Biochemist: The target is a SUKH-4 family immunity protein: MTDPTDAARVWGDPVRWPAGLVRDLGLTGRAAGVLVQVGLPDAAEPLFAAGPLRPVFSGPEAGAIQFGTDFGSRICVRPPDGEVVSVREDGGPIRRVNADLASFAEFLFRAASTLATFPQLDDDAIDRSVATLRQELLRIDSSAFADPDDWWALIFEQLRDGLL

The starting antibody Fv is: VH: EVQLVESGGGLVQPGGSLRLSCAASGFLYSRQHSHWVRQAPGKGLEWVGALSRKGDPTYNSNLKSRFTISRDTSKNTVYLQMNSLRAEDTAVYYCARLVPLDFDFQLVYWGQGTLVTVSS VL: DIQMTQSPSSLSASVGDRVTITCRASESIGDDLSWYQQKPGKAPKLLIYNAKSLHSGVPSRFSGSGSGTDFTLTISSLQPEDFATYYCKQGDIDPITFGQGTKVEIK

Predicted structure:
Amino acid sequence: MTDPTDAARVWGDPVRWPAGLVRDLGLTGRAAGVLVQVGLPDAAEPLFAAGPLRPVFSGPEAGAIQFGTDFGSRICVRPPDGEVVSVREDGGPIRRVNADLASFAEFLFRAASTLATFPQLDDDAIDRSVATLRQELLRIDSSAFADPDDWWALIFEQLRDGLL
Amino acid sequence: EVQLVESGGGLVQPGGSLRLSCAASGFLYSRQHSHWVRQAPGKGLEWVGALSRKGDPTYNSNLKSRFTISRDTSKNTVYLQMNSLRAEDTAVYYCARLVPLDFDFQLVYWGQGTLVTVSS
Amino acid sequence: DIQMTQSPSSLSASVGDRVTITCRASESIGDDLSWYQQKPGKAPKLLIYNAKSLHSGVPSRFSGSGSGTDFTLTISSLQPEDFATYYCKQGDIDPITFGQGTKVEIK
């Protein structure tokens, strides 16, 4: 799990949420540790930006808590420290993101760290970096790649295809 | 915060050359798919060209022979080299970047533009 | 190359009016259609993507419809800040094509 010092080095001044708010929304364990202690990036364009904690009030993910966006979907966690999902406001598909919020934070930290090296790399080295990153992430949370339409699986398809 | 800032515009004589720059900050990496779009005074938007992550350019067919898109990844900067400039190239030139919205791509981030005036 | 034809080229309207702008593609583009708003001296701003989906932060008075070749942008109750020029765009990556624009002016 990414600790607060490592997150600060990658993201600078991450967004953190008050412990009382996190608890009142039913988030516990490692999910609370991420939101209160580690924090998440204010902006990690184009992958993710943290935002206010907002409950999902209706639909199949009612009761989940939005903690950010990928600029098209709400990125949500199911209380108390459950799965991270993406939820489209227009009723499109719900996608698995990670088995838990701690895995999501670790994925995001490693992805941001890897992407930050790209200015110094040629295209072959970038392709190798993406492949290595994918292997590392599979070891952390293999459920994120279980379906080719899962959130991270689609991001890695775009990275490999040179679109992202 | 994400920013795209164009620079290098100005007054140039017909037949001259000019290189525009688009410096990006706040993105995770410097090799995003980038576009140039221009707008002549009082006219609509016209796509100029694009540069892929792998550095492969695509151009508006009417402009291809005179314009070149390139980049410097160490500076997170994309360039538009314009040669043999004509009066009809007078425009505000915008850079823009694709963002995957719901895993489709859209031009979400735009700079504020830089004015190129081609005049004797 | 796909041509995008917008109609009308300009219109005058009052605050509170319903405004409709159309865009026609020269061949079927499915739902690969987006709408942009541009105010004088500013860069274009994305409003609608995939023909019907509102971009984050765009007011709900904006809506998009259509598929294939015929698309519509609707502003249900025009506000003072909506006086601008509107462009449709086809294409997701490249090449892309813009419509010629529709200028919406105060009566």

Structural biologist: Every structure and effect on binding here is a model's prediction, with nothing measured.

Biochemist: Numbering sequentially along the heavy (HC) and light (LC) chains, what do HC Y29L, R31S and L101F do?

Structural biologist: They are predicted to impair binding, so the start remains the running best. These mutations shrink two CDR-H1 side chains and enlarge one in CDR-H3. Neither design can be placed reliably on the target, so contacts offer no explanation.

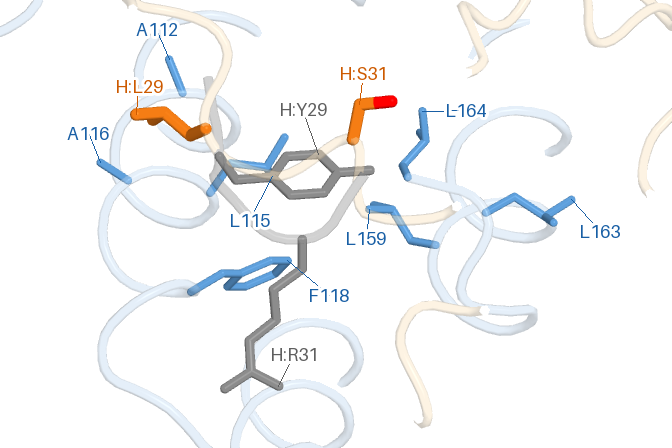
HC Y29L and R31S, with old side chains gray, new ones orange, and target residues, including Leu115 and Phe118, blue. Each close-up shows one of several predicted models, with close polar atoms joined by dashes; the text counts only contacts that most of the models share.

Biochemist: What about HC L98H with LC I93W?

Structural biologist: Predicted affinity increases greatly, making this the running best. A defined binding mode emerges, with HC His98 in CDR-H3 hydrogen-bonding to the backbone of target Leu163, which a leucine side chain cannot do. LC Trp93 in CDR-L3 lays its broad ring against the same residue. Either mutation, or both, could be responsible.

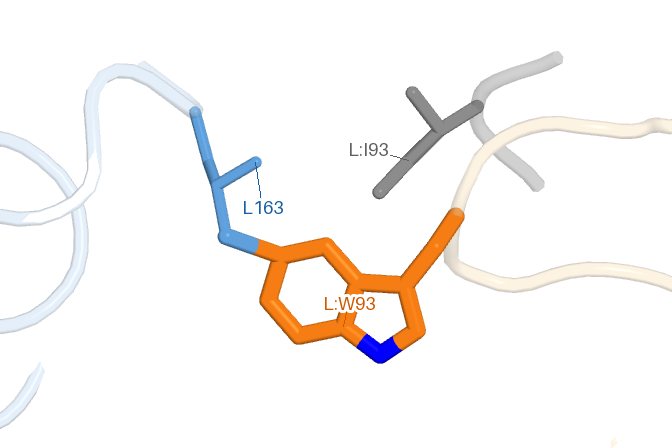
LC I93W with target Leu163.

Biochemist: And adding HC P100R, HC F103V and LC S53L?

Structural biologist: They are predicted to stabilize the complex, and all carry forward. In CDR-H3, Arg100 keeps proline's contacts with target Ile155 and Leu164 and adds a hydrogen bond to Gln158. HC Val103 still meets target Leu154, adding contact with Arg95 and a backbone hydrogen bond to Gln158. In CDR-L2, Leu53 stays against target Asp90 but loses serine's hydrogen bonds to it and Arg88.

The antibody also shifts, leaving target Ala44 and Glu45 and gaining hydrogen bonds to Asp70 and Leu164, so the benefit may reflect the overall fit.

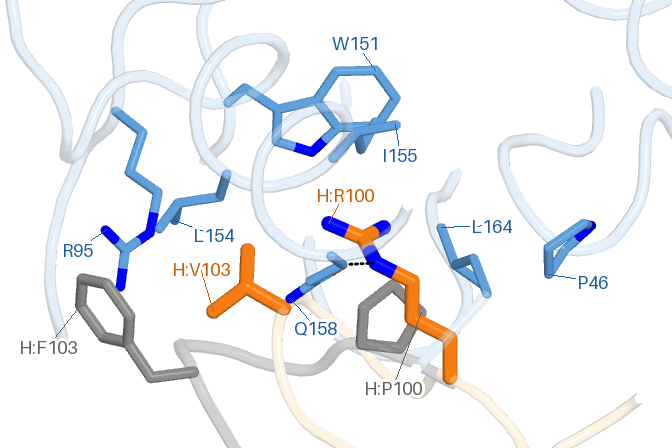
HC P100R and F103V with target Arg95, Leu154, Ile155, Gln158 and Leu164.

Biochemist: How do HC Y29I and LC D31K fare?

Structural biologist: They are expected to reduce affinity sharply and are dropped. HC Tyr29 rests against target Pro46 and Leu115, and LC Asp31 in CDR-L1 forms a salt bridge with target Arg88. Lysine could repel that arginine, though the variant's placement is too uncertain to tell.

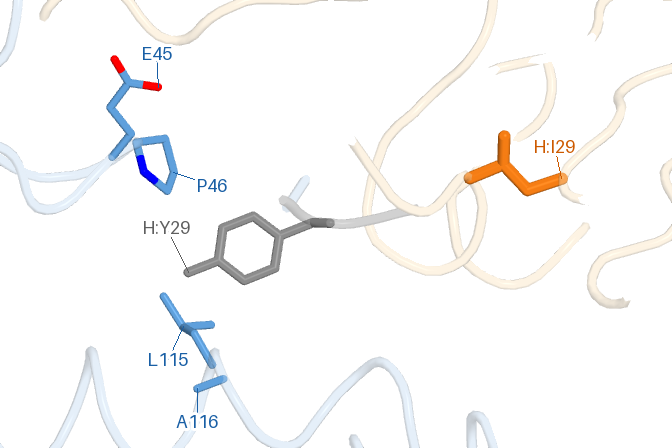
HC Y29I, overlaid on the earlier design's pose, with target Pro46 and Leu115.

Biochemist: What happens with HC F105S plus LC K52R and L53I?

Structural biologist: This round is predicted to be very harmful, and the running best stands. HC Phe105 in CDR-H3 nestles against target Gln158, Leu163 and Leu164, a largely nonpolar patch that serine probably cannot cover. LC Lys52 only grazes target Asp90, while LC Leu53 leans on it. The new side chains have no dependable placement.

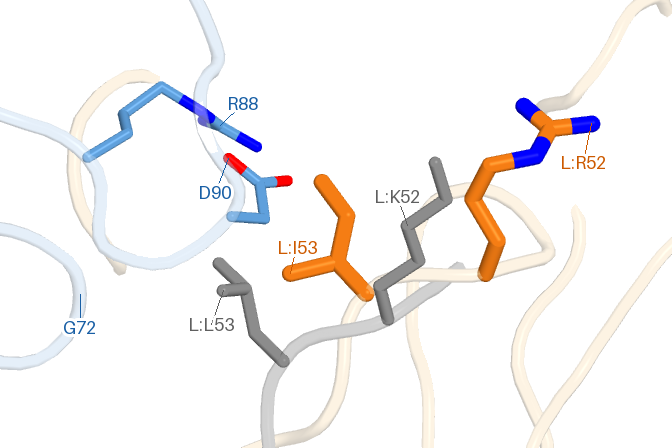
LC K52R and L53I with target Gly72, Arg88 and Asp90.

Biochemist: And HC F105N with LC D31T?

Structural biologist: The pair is predicted to destabilize the complex greatly and is discarded. HC Asn105 merely brushes target Gln158, losing both leucines, and LC Thr31 gives up the salt bridge to target Arg88. HC His98 also releases target Leu163. Gains elsewhere, including a salt bridge from HC Arg53 to target Asp127, apparently cannot compensate.

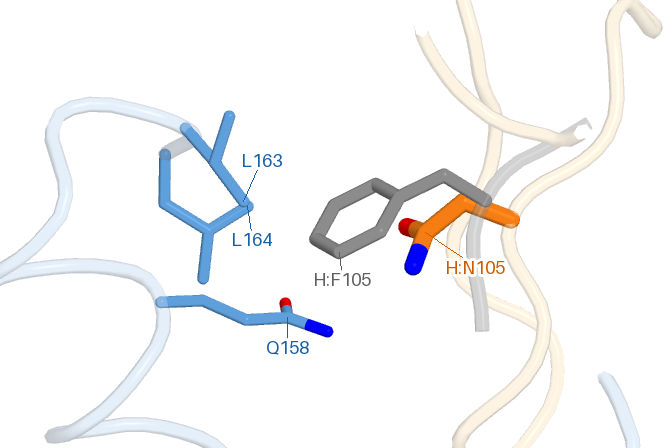
HC F105N with target Gln158, Leu163 and Leu164.

Biochemist: What about HC K54D with the reversion H98L?

Structural biologist: Predicted affinity decreases steeply, so neither stays. Lys54 in CDR-H2 pairs with target Asp127 and hydrogen-bonds to the Arg160 backbone. In the shifted complex, its replacement sits near target Asp123, where the like charges probably repel. HC Leu98 meanwhile loses histidine's hold on target Leu163.

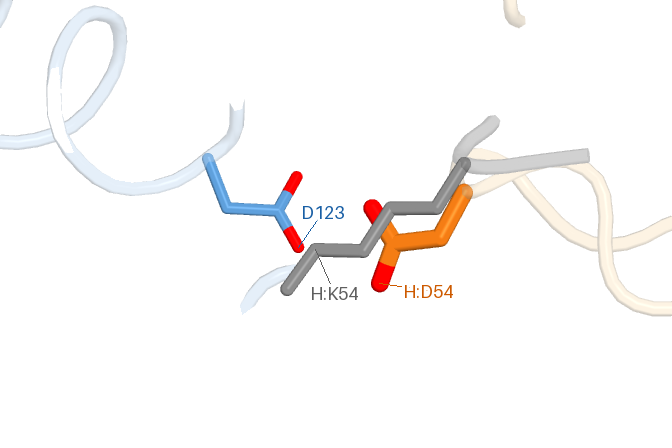
HC K54D with target Asp123, the old binder overlaid on the new pose.

Biochemist: What do HC R100I and F105I do?

Structural biologist: They are predicted to impair binding severely and are set aside. No clear binding mode remains. Isoleucine cannot reproduce the hydrogen bond from HC Arg100 to target Gln158 or the flat ring of HC Phe105, suggesting that hydrophobicity alone is insufficient.

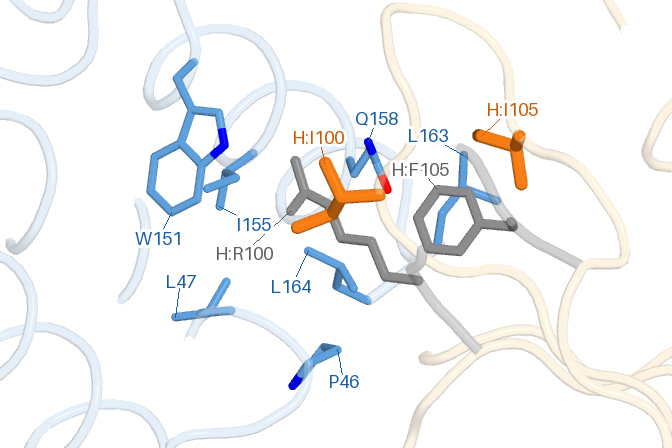
HC R100I and F105I with target Ile155, Gln158, Leu163 and Leu164.

Biochemist: And HC R31K with F105R?

Structural biologist: These are expected to reduce affinity greatly, so the running best holds. HC Arg31 pairs with target Asp123 and hydrogen-bonds to the Leu121 backbone. Lysine keeps the charge but may not reach both, while HC Arg105 would bring charge to the target's leucines. That is inference, since the variant's position is unresolved.

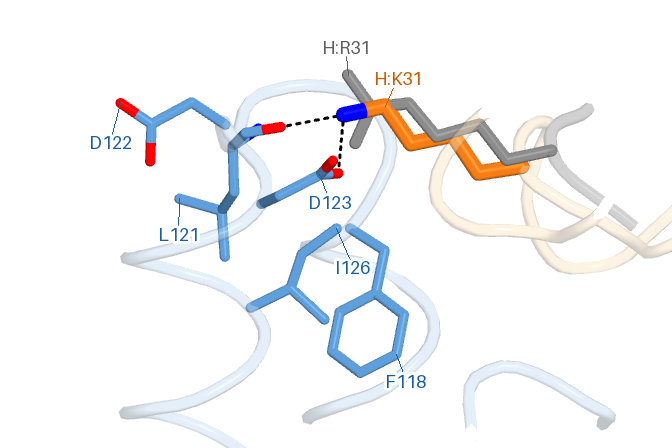
HC R31K with target Phe118, Leu121 and Asp123.

Biochemist: How about HC F105Y with LC D31A and L53G?

Structural biologist: They are predicted to be very harmful and are not kept. Alanine cannot form the salt bridge to target Arg88, glycine offers no side chain to Asp90, and tyrosine adds a hydroxyl to the ring facing Leu163 and Leu164. Without a trustworthy structure, the cause stays open.

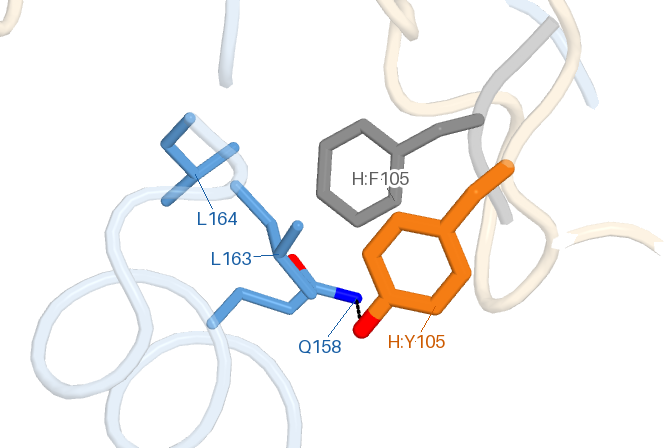
HC F105Y with target Gln158, Leu163 and Leu164.

Biochemist: What comes of HC Y29N and D102E?

Structural biologist: Predicted affinity decreases sharply, and both are dropped. HC Asn29 loses tyrosine's packing and just skims target Leu164. In CDR-H3, Glu102 gains salt bridges to target Arg88 and Arg95 but loses aspartate's hydrogen bonds to Ser73 and the Asp70 backbone. CDR-H2 also loses hydrogen bonds to target Arg160 and Gly162. Precise fit may matter more here than extra charge pairing.

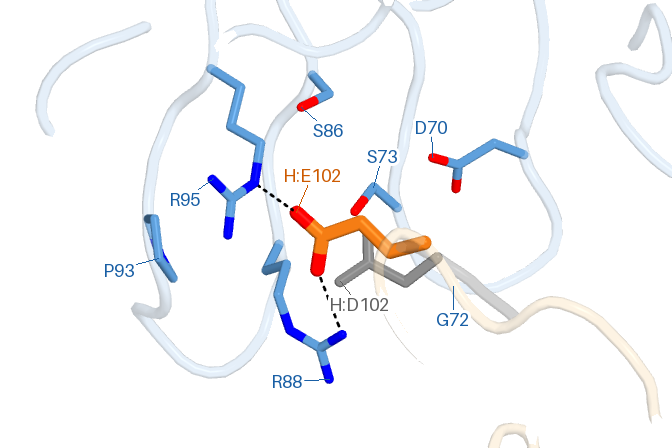
HC D102E with target Asp70, Ser73, Arg88 and Arg95.

Biochemist: And HC R100W with F105Y?

Structural biologist: They are predicted to destabilize the complex severely, leaving the running best unchanged. Both original side chains meet target Gln158 and Leu164, so bulkier replacements might crowd that spot, but the variant settles into no reliable arrangement.

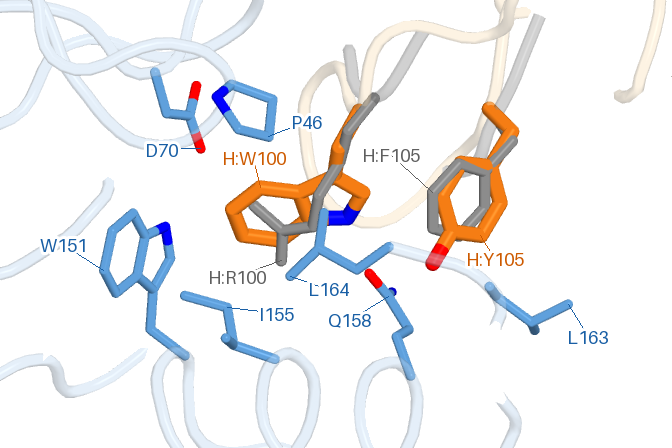
HC R100W and F105Y with target Ile155, Gln158, Leu163 and Leu164.

Biochemist: What about HC Y29E with L101M?

Structural biologist: The pair is predicted to improve binding and gives a new running best. HC Glu29 trades tyrosine's packing on target Pro46 and Leu115 for glancing contact with Phe118 and Pro119. HC Met101 only brushes target Asp70 and Phe71, whereas leucine rests against Phe71. HC Arg53 replaces HC Arg71 as a salt-bridge partner of target Asp123. These contacts do not readily explain the gain.

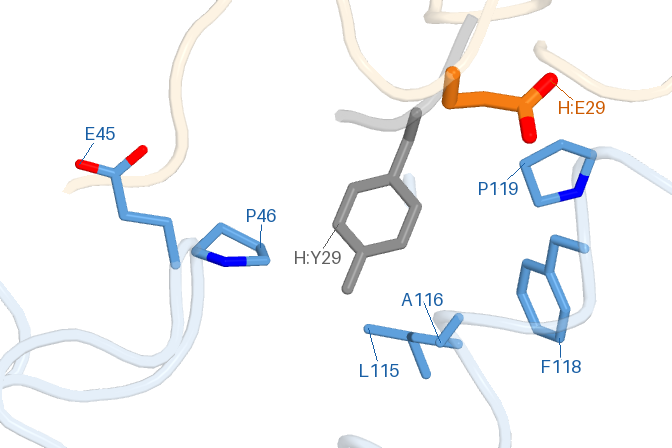
HC Y29E with target Pro46, Leu115, Phe118 and Pro119.

Biochemist: And HC S52G with F105Y?

Structural biologist: They are expected to reduce affinity greatly and are discarded. In CDR-H2, Gly52 loses serine's faint contact with target Asp161 and may loosen the loop. HC Tyr105 gains a hydrogen bond to target Gln158 but no longer covers Leu164. HC Arg53 and Arg100 also stop packing against that leucine, as does HC His98 against target Leu163. The new bond probably cannot repay those losses.

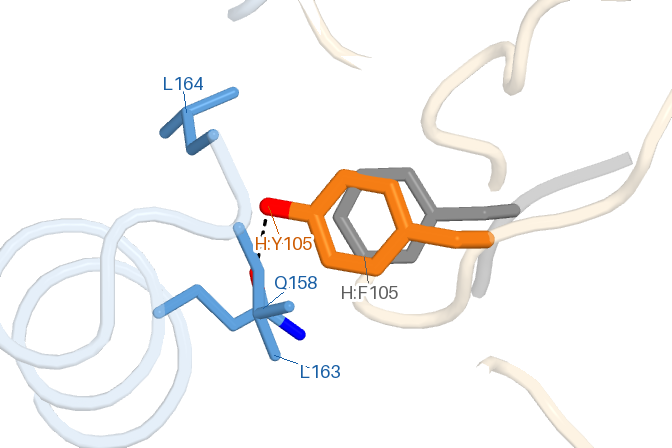
HC F105Y with target Gln158, Leu163 and Leu164.

Biochemist: Which design is best overall?

Structural biologist: The one carrying HC Y29E, L98H, P100R, L101M and F103V with LC S53L and I93W. It has a confidently modelled interface and is predicted to bind far better than the start: VH: EVQLVESGGGLVQPGGSLRLSCAASGFLESRQHSHWVRQAPGKGLEWVGALSRKGDPTYNSNLKSRFTISRDTSKNTVYLQMNSLRAEDTAVYYCARHVRMDVDFQLVYWGQGTLVTVSS VL: DIQMTQSPSSLSASVGDRVTITCRASESIGDDLSWYQQKPGKAPKLLIYNAKLLHSGVPSRFSGSGSGTDFTLTISSLQPEDFATYYCKQGDWDPITFGQGTKVEIK

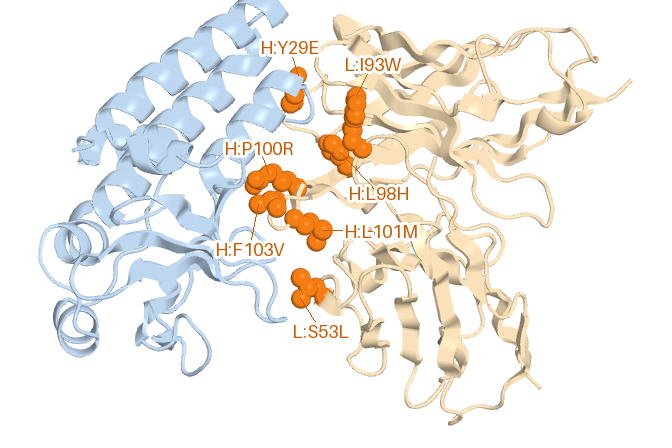
The final complex, with the target pale blue, the binder pale orange and side chains that differ from the start as orange spheres.

Biochemist: So what does this target want from a binder?

Structural biologist: The predictions favor surrounding its C-terminal Leu163 and Leu164 with rings and hydrogen-bonding groups: HC Phe105 and LC Trp93 for packing, HC His98 and Arg53 for the exposed backbone, and HC Arg100 to reach target Gln158 as well.

They also favor matched charges, with HC Arg31, Arg53 and Lys54 facing target Asp123 and Asp127, and LC Asp31 facing target Arg88. In CDR-H3, short Asp102 and Val103 accompany backbone hydrogen bonds to the target.

They disfavor removing or reversing those charges, lengthening HC Asp102, or replacing HC Phe105, even with tyrosine. Every round combines mutations, however, so each single-position preference remains an inference.